# Fitting an antibody to the antitoxin HicB

The surface this antibody covers on HicB, an antitoxin from Rhodanobacteraceae, is largely helical, with adjoining loops and a short piece of strand. It mixes hydrophobic side chains with polar and acidic ones.

Target sequence: MSTHRCDRYTELGPYIAWLNKINDGEYTIVVQIADHLPECADLPFETEEQALLAADVFAHQLQQSVRGAAVGQAGL

Starting antibody Fv: VH: EVQLVQSGAEVKKPGASVKVSCKASGYTFTSYIIHWVRQAPGQGLEWIGGILPSKGATVYRRKFQGRVTMTADTSTSTVYMELSSLRSEDTAVYYCAREEYYTAGGVWGQGTLVTVSS VL: DVQVTQSPSSLSASVGDRVTITCRSSQSTENSIRRDYLSWYLHKPGKAPQLLIYEASNRASGVPDRFSGSGSGTDFTLTISSLQPEDFATYYCMQFWKMRLTFGQGTKVEIK

Computed backbone of the complex, before any changes:
Amino acid sequence: MSTHRCDRYTELGPYIAWLNKINDGEYTIVVQIADHLPECADLPFETEEQALLAADVFAHQLQQSVRGAAVGQAGL
Amino acid sequence: EVQLVQSGAEVKKPGASVKVSCKASGYTFTSYIIHWVRQAPGQGLEWIGGILPSKGATVYRRKFQGRVTMTADTSTSTVYMELSSLRSEDTAVYYCAREEYYTAGGVWGQGTLVTVSS
Amino acid sequence: DVQVTQSPSSLSASVGDRVTITCRSSQSTENSIRRDYLSWYLHKPGKAPQLLIYEASNRASGVPDRFSGSGSGTDFTLTISSLQPEDFATYYCMQFWKMRLTFGQGTKVEIK
């Protein structure tokens, strides 16, 4: 079991992925954007590559949430 | 105007693969996740997965892991969903939808009927 | 996986009735930077789903005032204050949870 930091980017900016290797074939991801508390992904992944690609999706979604909250958006 | 336009209906045999396209226009293609959702006859809506086009990053519903592949071509603003090892229960209307504000989308493609029959 | 359960699975109603549909999720969407990401859709055969409500209670653009959403955490409600002929359809709630989307099983609203 090991954990290491990956500095990554989405179209909405930089973020940190904390990749946790549980065992061969089982990886979990914690995503941290800006000054917010880290958020765990809900499921393990089979490979490091799959985990990091999913982290990009998760980070993009979280970055969108922060932008929406900051501007007080209504409607679509 | 934001639009998602899907490829036409497909008829496939069991064991084959199908690849459905979804061409986006009217917005910055790389900035939005595209989701795929299907509805089989007499069934509810079922999420398949989503893709972030800028990196080709994907998340699939566990049920479809190993049978579905989603890709994006940024030069044509088009996402693709390929479903392999088709079965009769994969007969459905397949929709693409642009994620916005944590919804499946306010903008949906018109749907693509995929029929799997012997 | 998140489980999302709608109630009822179907109902019969008349034009002008008040209709209430509930949605229960096995996971709360609230956290430090996210709000209740529960949405409601209307779906008619042969048409794409139509977004009605997002973030539990916000009406999407062009959606009539008779549609309202409420609730938080794990329990959510869609209310149609006075059912119109065009409102006979199947309604879905959908929860966004950590990268993934989960639809409820749907509620079919039929004319009585």
């Amino acid at each position: 079991m090991s954990t290491h930091r990956c500095d990554r980017y989405t179209e909405l900016g930089p973020y940190i992925a904390w990749l946790n290797k549980i065992n061969d074939g089982e990886y979990t991801i914690v995503v941290q954007i800006a000054d917010h508390l880290p958020e765990c992904a809900d499921l393990p992944f089979e490979t490091e590559e799959q985990a990091l690609l999913a982290a990009d999706v998760f980070a993009h979604q979280l970055q969108q949430s922060v932008r929406g909250a900051a501007v007080g958006q209504a409607g679509l | 105007e934001v639009q998602l336009v899907q490829s036409g209906a497909e008829v496939k045999k069991p064991g084959a693969s199908v690849k459905v396209s979804c061409k986006a226009s009217g917005y910055t293609f790389t900035s939005y996740i595209i989701h795929w959702v299907r509805q089989a006859p007499g069934q509810g809506l079922e999420w398949i997965g989503g893709i972030l086009p800028s990196k080709g990053a994907t998340v699939y519903r566990r049920k479809f892991q190993g049978r579905v592949t989603m890709t994006a071509d940024t030069s044509t603003s088009t996402v693709y969903m390929e479903l392999s090892s088709l079965r009769s229960e994969d007969t459905a209307v397949y929709y693409c939808a642009r994620e916005e504000y944590y919804t499946a989308g306010g903008v949906w493609g018109q749907g693509t009927l995929v029929t799997v029959s012997s | 996986d998140v489980q999302v359960t709608q109630s009822p699975s179907s109902l019969s109603a008349s034009v002008g009735d008040r209709v209430t549909i509930t949605c229960r999720s096995s996971q709360s969407t609230e956290n430090s930077i996210r709000r209740d990401y529960l949405s409601w859709y209307l779906h008619k055969p042969g048409k794409a789903p139509q977004l009605l409500i997002y973030e539990a209670s916000n009406r999407a653009s062009g959606v009539p005032d008779r549609f309202s959403g409420s609730g938080s955490g794990t329990d959510f409600t869609l209310t149609i204050s006075s059912l119109q002929p065009e409102d006979f359809a199947t309604y879905y709630c959908m929860q966004f949870w950590k990268m993934r989307l989960t639809f409820g099983q749907g509620t079919k609203v039929e004319i009585k």

HC and LC mark the antibody's heavy and light chains, each numbered sequentially. Every structure and outcome here comes from computed predictions of the interface, with no affinity measured.

## HC Y101H

HC Y101, in CDR-H3, hydrogen-bonds to target Q73 and rests against Q73 and L76. Is a histidine variant at least as good as the baseline, the best design so far?

Yes, it is predicted to match it, and the baseline stays. Histidine only grazes target G75 and L76, suggesting that the tyrosine's contacts add little.

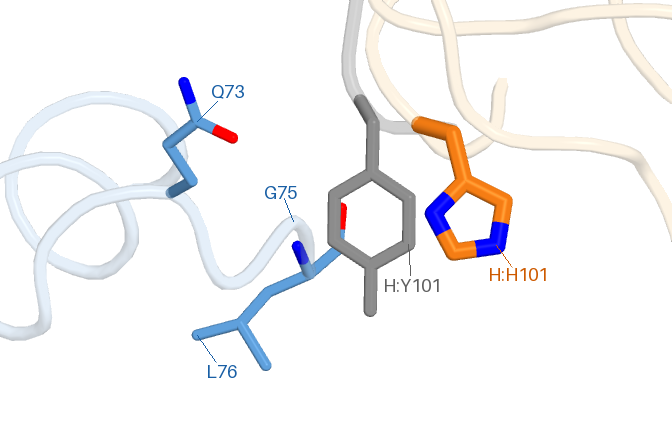
HC Y101H is shown with the old side chain gray, the new one orange, and target Q73, G75 and L76 blue. These views use one predicted model apiece and draw its polar contacts as dashes; a bond that most other predictions lack is treated as absent in the text.

## HC L52R

HC L52, in CDR-H2, lies against target H60. Does arginine make the association less stable?

Yes, predicted stability falls, so leucine stays. The variant cannot be placed reliably, but a long, charged side chain may fit poorly where a compact hydrophobic one sat.

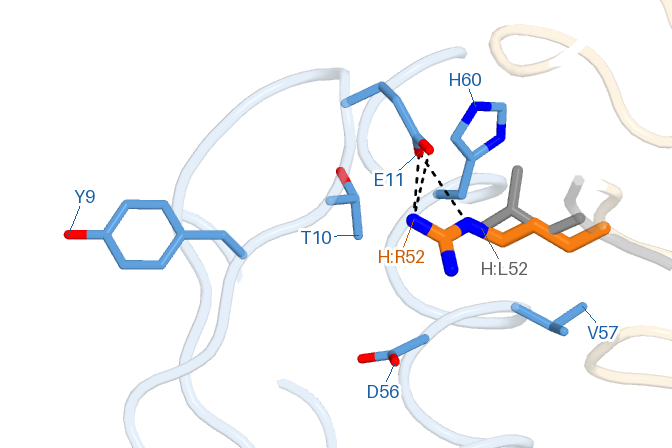
HC L52R is shown with target E11, D56, V57 and H60.

## LC F96N

LC F96, in CDR-L3, contacts target Q61. Does asparagine make the binder stickier?

No, it is predicted to be about equally sticky and is not kept. Asparagine hardly reaches target Q61. HC S31 gains a backbone hydrogen bond to target Q64, while HC K55 loses its packing against target D56. The aromatic ring appears dispensable.

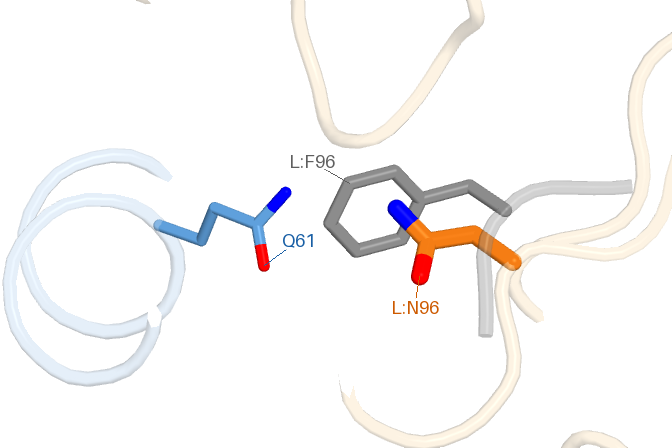
LC F96N is shown beside target Q61.

## HC Y102F

HC Y102, in CDR-H3, hydrogen-bonds to the backbone of target Q61 and L62 and touches Q61 and S65. Does phenylalanine keep up with the baseline?

Yes, the two are level in prediction, and tyrosine stays. Without the hydroxyl those bonds disappear, but the ring meets target Q61, L62 and S65, and HC S54 gains a hydrogen bond to target E11. The hydroxyl seems unnecessary.

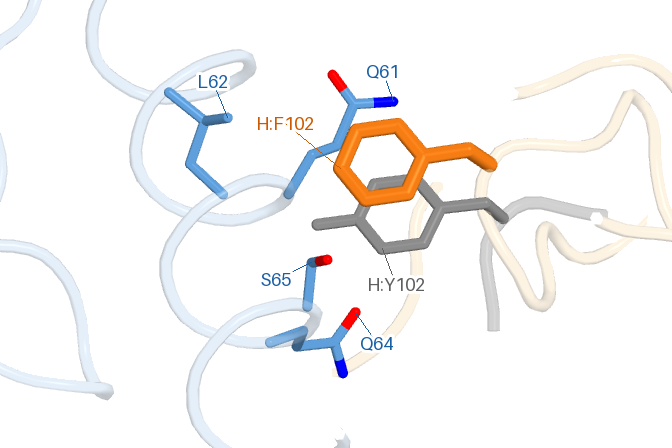
HC Y102F is shown with target Q61, L62, Q64 and S65.

## HC S31V

HC S31, in CDR-H1, hydrogen-bonds through its backbone to target H60. Does valine destabilize the association?

No, computed stability is about the same, and the baseline is unchanged. A backbone bond could survive a side-chain swap, but the modelled pose is too uncertain to confirm that.

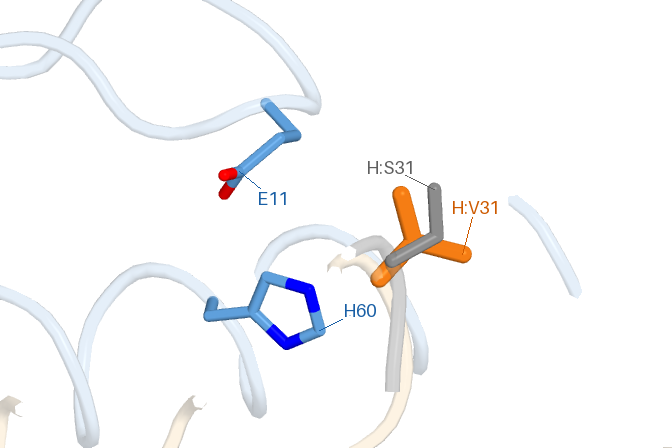
HC S31V is shown near target E11 and H60.

## HC V59E, HC Y101F, HC G106A and LC R34H

HC V59, in CDR-H2, sits against target A54 and V57, while HC Y101 contacts target Q73 and L76. HC G106 in CDR-H3 and LC R34 in CDR-L1 have no steady partners on the target. Do these edits together make the binder stickier?

No, it is predicted to be less sticky, and all are dropped. No dependable pose emerges. Placing glutamate's charge on a hydrophobic patch is a plausible cause, but this trial isolates none of the edits.

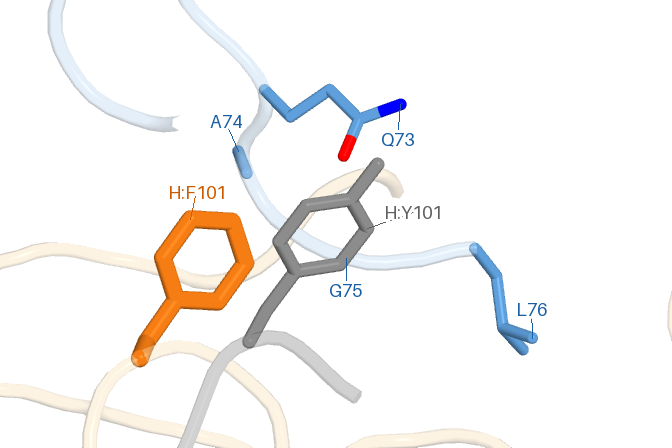
HC Y101F is shown with target Q73, A74, G75 and L76.

## HC E99R

HC E99, in CDR-H3, touches target Q61 and hydrogen-bonds to it. Does arginine clear the bar set by the baseline?

No, its predicted binding falls short, so glutamate stays. The new contacts are uncertain. Arginine is larger, reverses the charge and cannot replace glutamate as a hydrogen-bond acceptor, any of which might matter.

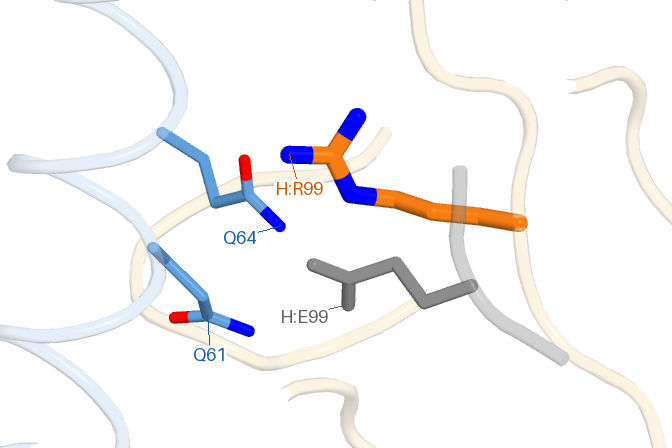
HC E99R is overlaid on the baseline's pose beside target Q61 and Q64.

## HC S31G

This edit removes the side chain of HC S31, whose backbone bonds to target H60. Is the association less stable?

No, modelled stability is much the same, and serine stays. Glycine preserves that bond, although HC Y102 loses its bonds to the target backbone and LC R100 loses contact with target L43. Together with the valine result, this suggests the side chain matters little.

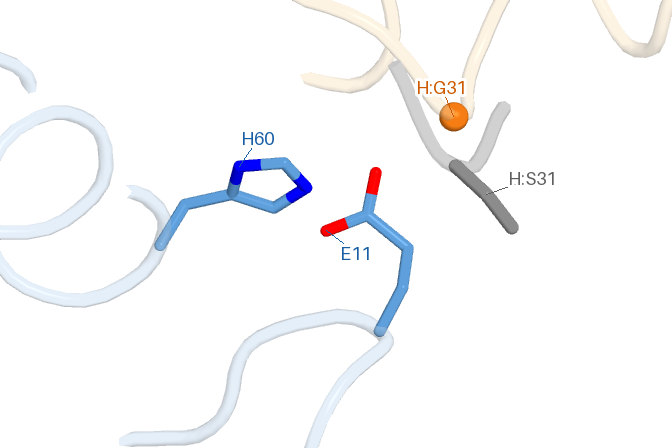
HC S31G is shown near target E11 and H60.

## HC L52W

Here a large aromatic residue replaces the leucine that meets target H60. Does tryptophan make the binder stickier?

No, the prediction is for a less sticky binder, and leucine remains. There is no trustworthy pose to inspect. Since arginine and tryptophan both do worse, limited room is a likelier shared explanation than charge.

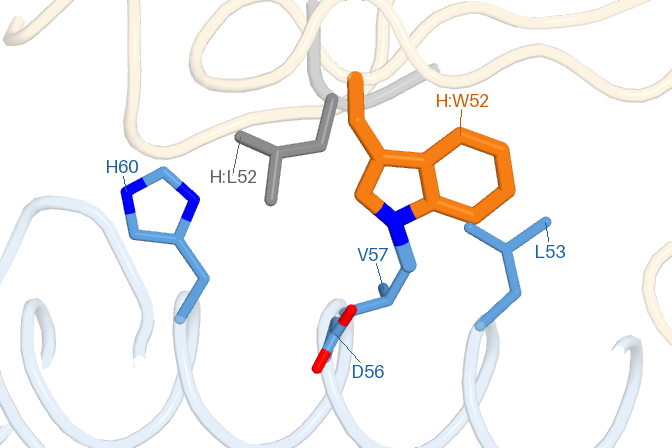
HC L52W is shown with target L53, D56, V57 and H60.

## LC Y54D

LC Y54 is a framework residue with no steady target contact. Is an aspartate variant at least as good as the baseline?

Yes, it is predicted to surpass it and becomes the new baseline. Aspartate makes no steady contact either. Elsewhere, hydrogen bonds form from the HC S31 backbone to target Q64 and from HC S54 to target E11, and HC Y101 meets target G68. HC R62 leaves target L43, and HC Y102 leaves target Q61. The effect may be indirect, and the contacts do not clearly explain it.

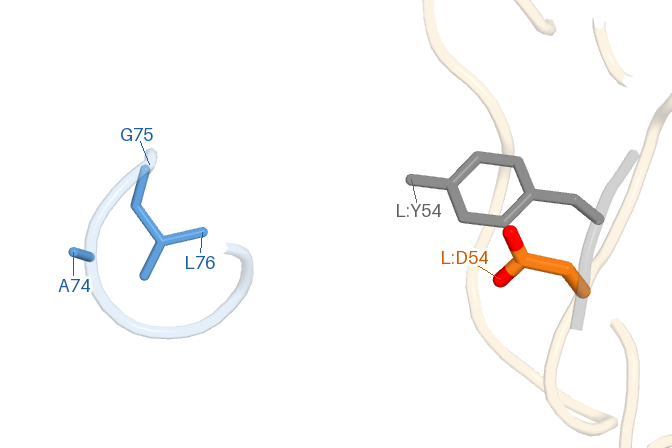
LC Y54D is shown with target A74, G75 and L76.

## LC K98M

In this baseline, LC K98 of CDR-L3 forms a salt bridge with target D42, hydrogen-bonds to the backbone of C40 and lies along C40 and F58. Does methionine make the association less stable?

Yes, computed stability drops, so lysine stays. The pose is unresolved, but methionine offers similar length without the charged amine, so lost polar contacts may be responsible.

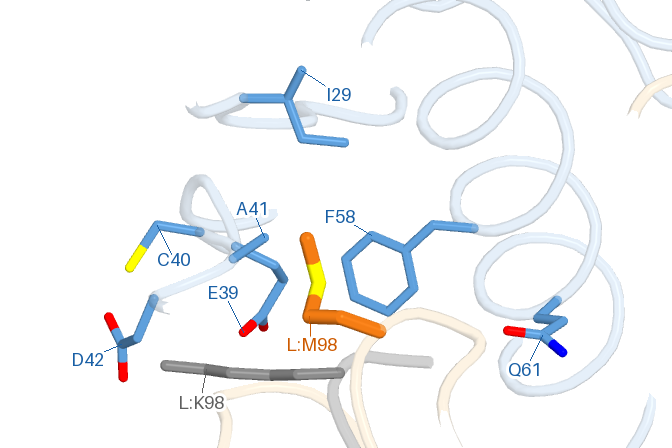
LC K98M is shown with target C40, D42, F58 and their neighbors.

## LC I33L

LC I33, in CDR-L1, nestles among target I33, H36, L62, S65 and V66. Does leucine make the binder stickier?

No, predicted stickiness is about equal, and isoleucine stays. Leucine retains contact with target H36, S65 and V66, while HC S31 loses its bond to target Q64. This patch seems to accept either hydrophobic shape.

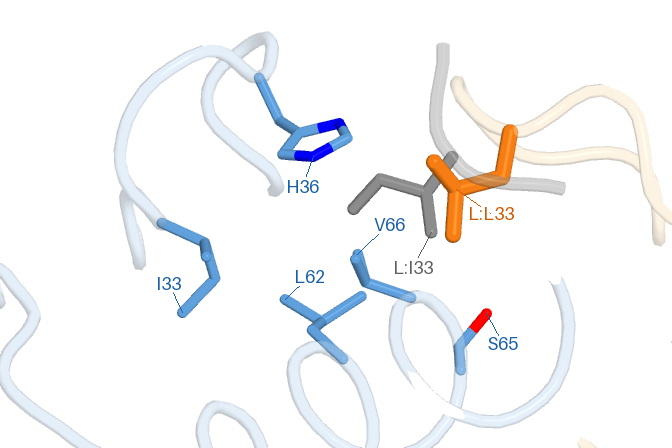
LC I33L is shown among target I33, H36, L62, S65 and V66.

## LC R100H

LC R100, in CDR-L3, makes a salt bridge with target D42 and leans on L43. Does histidine measure up to the baseline?

Yes, it exceeds it in predicted binding and is carried forward. Histidine keeps the contact with target L43 but gives up the salt bridge. HC I33 gains packing against target H60, as does HC S54 against target E11, and LC M99 trades target A41 for V57. A shorter side chain may let the surfaces settle together better.

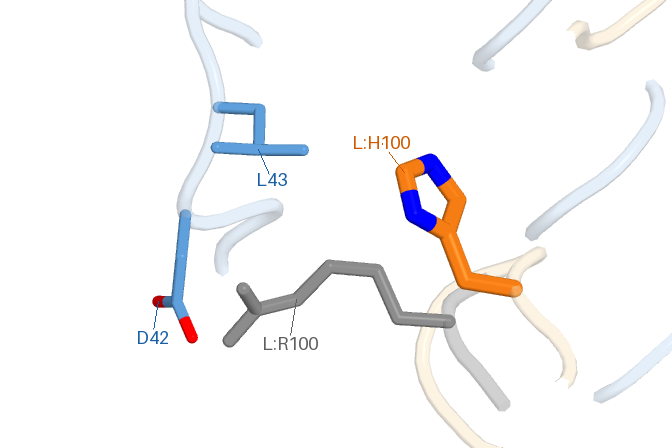
LC R100H is shown beside target D42 and L43.

## LC M99P

LC M99, in CDR-L3, touches target A54, V57 and F58, and its backbone hydrogen-bonds to target Q61. Does proline destabilize the association?

No, the modelled association becomes more stable, and proline joins the baseline. Its own contacts narrow to target F58. HC A57 now meets target D56, HC Q65 meets target Q50, and HC E99 gains a hydrogen bond to target Q61. Proline restricts the backbone and may hold the loop in a useful shape. LC K98 loses its salt bridge and its bond to target C40, so neither appears essential in this setting.

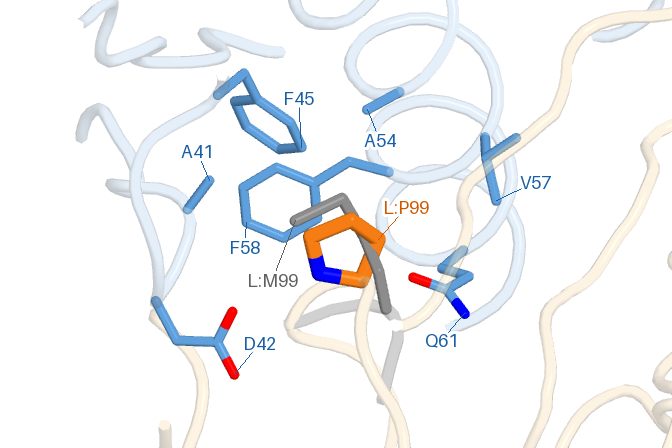
LC M99P is shown with target A54, V57, F58, Q61 and nearby residues.

## HC K55N, HC E100D, HC Y101D and LC N31S

HC K55, in CDR-H2, packs against target D56 in a salt bridge and bonds to the backbone of target Y9, with the like charge of target R8 nearby. In CDR-H3, HC E100 has no steady contact and HC Y101 now touches target Q64. LC N31, in CDR-L1, brushes target E39, L62 and S65. Does this combination make the binder stickier?

Yes, it is predicted to be stickier, and all the edits are kept. HC N55 hydrogen-bonds to target D56, while HC D101 hydrogen-bonds to target Q64 and rests on G68. HC D100 grazes target Q64, and LC S31 grazes target E39. HC Y32 gains contact with target Q64 and LC W97 with target E39 and F58, while HC I33 leaves target Q61. Less repulsion near target R8 and the new bonds may help, but no single edit can be credited.

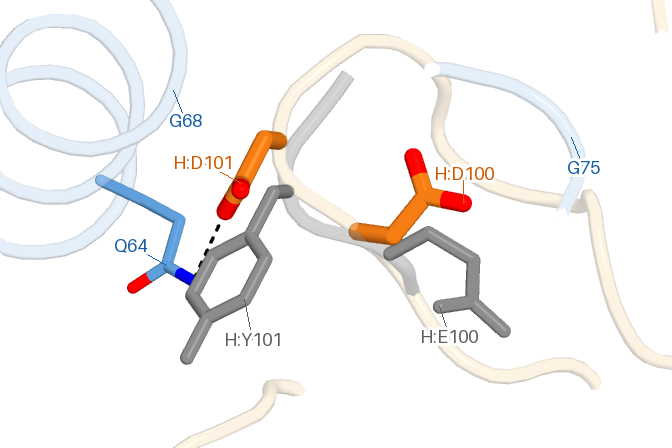
HC Y101D and HC E100D are shown with target Q64, G68 and G75.

## The resulting design

The best design carries HC K55N, E100D and Y101D with LC N31S, Y54D, M99P and R100H. Its predicted binding is far better than the starting design's, and its interface is modelled with confidence.

Final sequence: VH: EVQLVQSGAEVKKPGASVKVSCKASGYTFTSYIIHWVRQAPGQGLEWIGGILPSNGATVYRRKFQGRVTMTADTSTSTVYMELSSLRSEDTAVYYCAREDDYTAGGVWGQGTLVTVSS VL: DVQVTQSPSSLSASVGDRVTITCRSSQSTESSIRRDYLSWYLHKPGKAPQLLIDEASNRASGVPDRFSGSGSGTDFTLTISSLQPEDFATYYCMQFWKPHLTFGQGTKVEIK

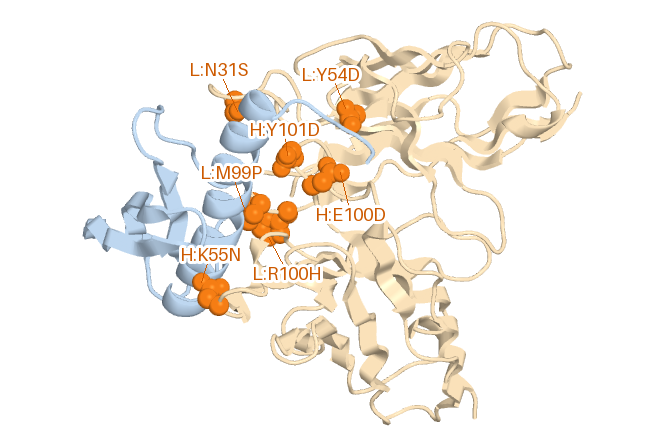
The whole final complex shows the target in pale blue, the binder in pale orange and side chains that differ from the start as orange spheres.

## What HicB wants from a binder

The predictions favor a CDR-L3 that combines hydrophobic packing with polar bonds. LC W97, K98 and P99 gather around target F58, with the proline also covering target A54 and V57. LC K98 and H100 hydrogen-bond to target D42, and the histidine lies against target L43 and F45. At LC 33, isoleucine or leucine suits the patch around target H36 and V66.

On the heavy chain, they favor compact hydrophobic residues, with HC L52 against target D56 and H60 and HC V59 against target A54 and V57. Short polar residues at HC 55 and 101 pair with target D56 and Q64, respectively, though the support for these and for HC V59 comes from grouped edits. HC 31, HC 102 and LC 96 tolerate the substitutions tried.

The predictions argue against bulky residues at HC 52, arginine at HC 99 and methionine at LC 98. They also caution against preserving every salt bridge, since designs that give one up can still fit the target better overall.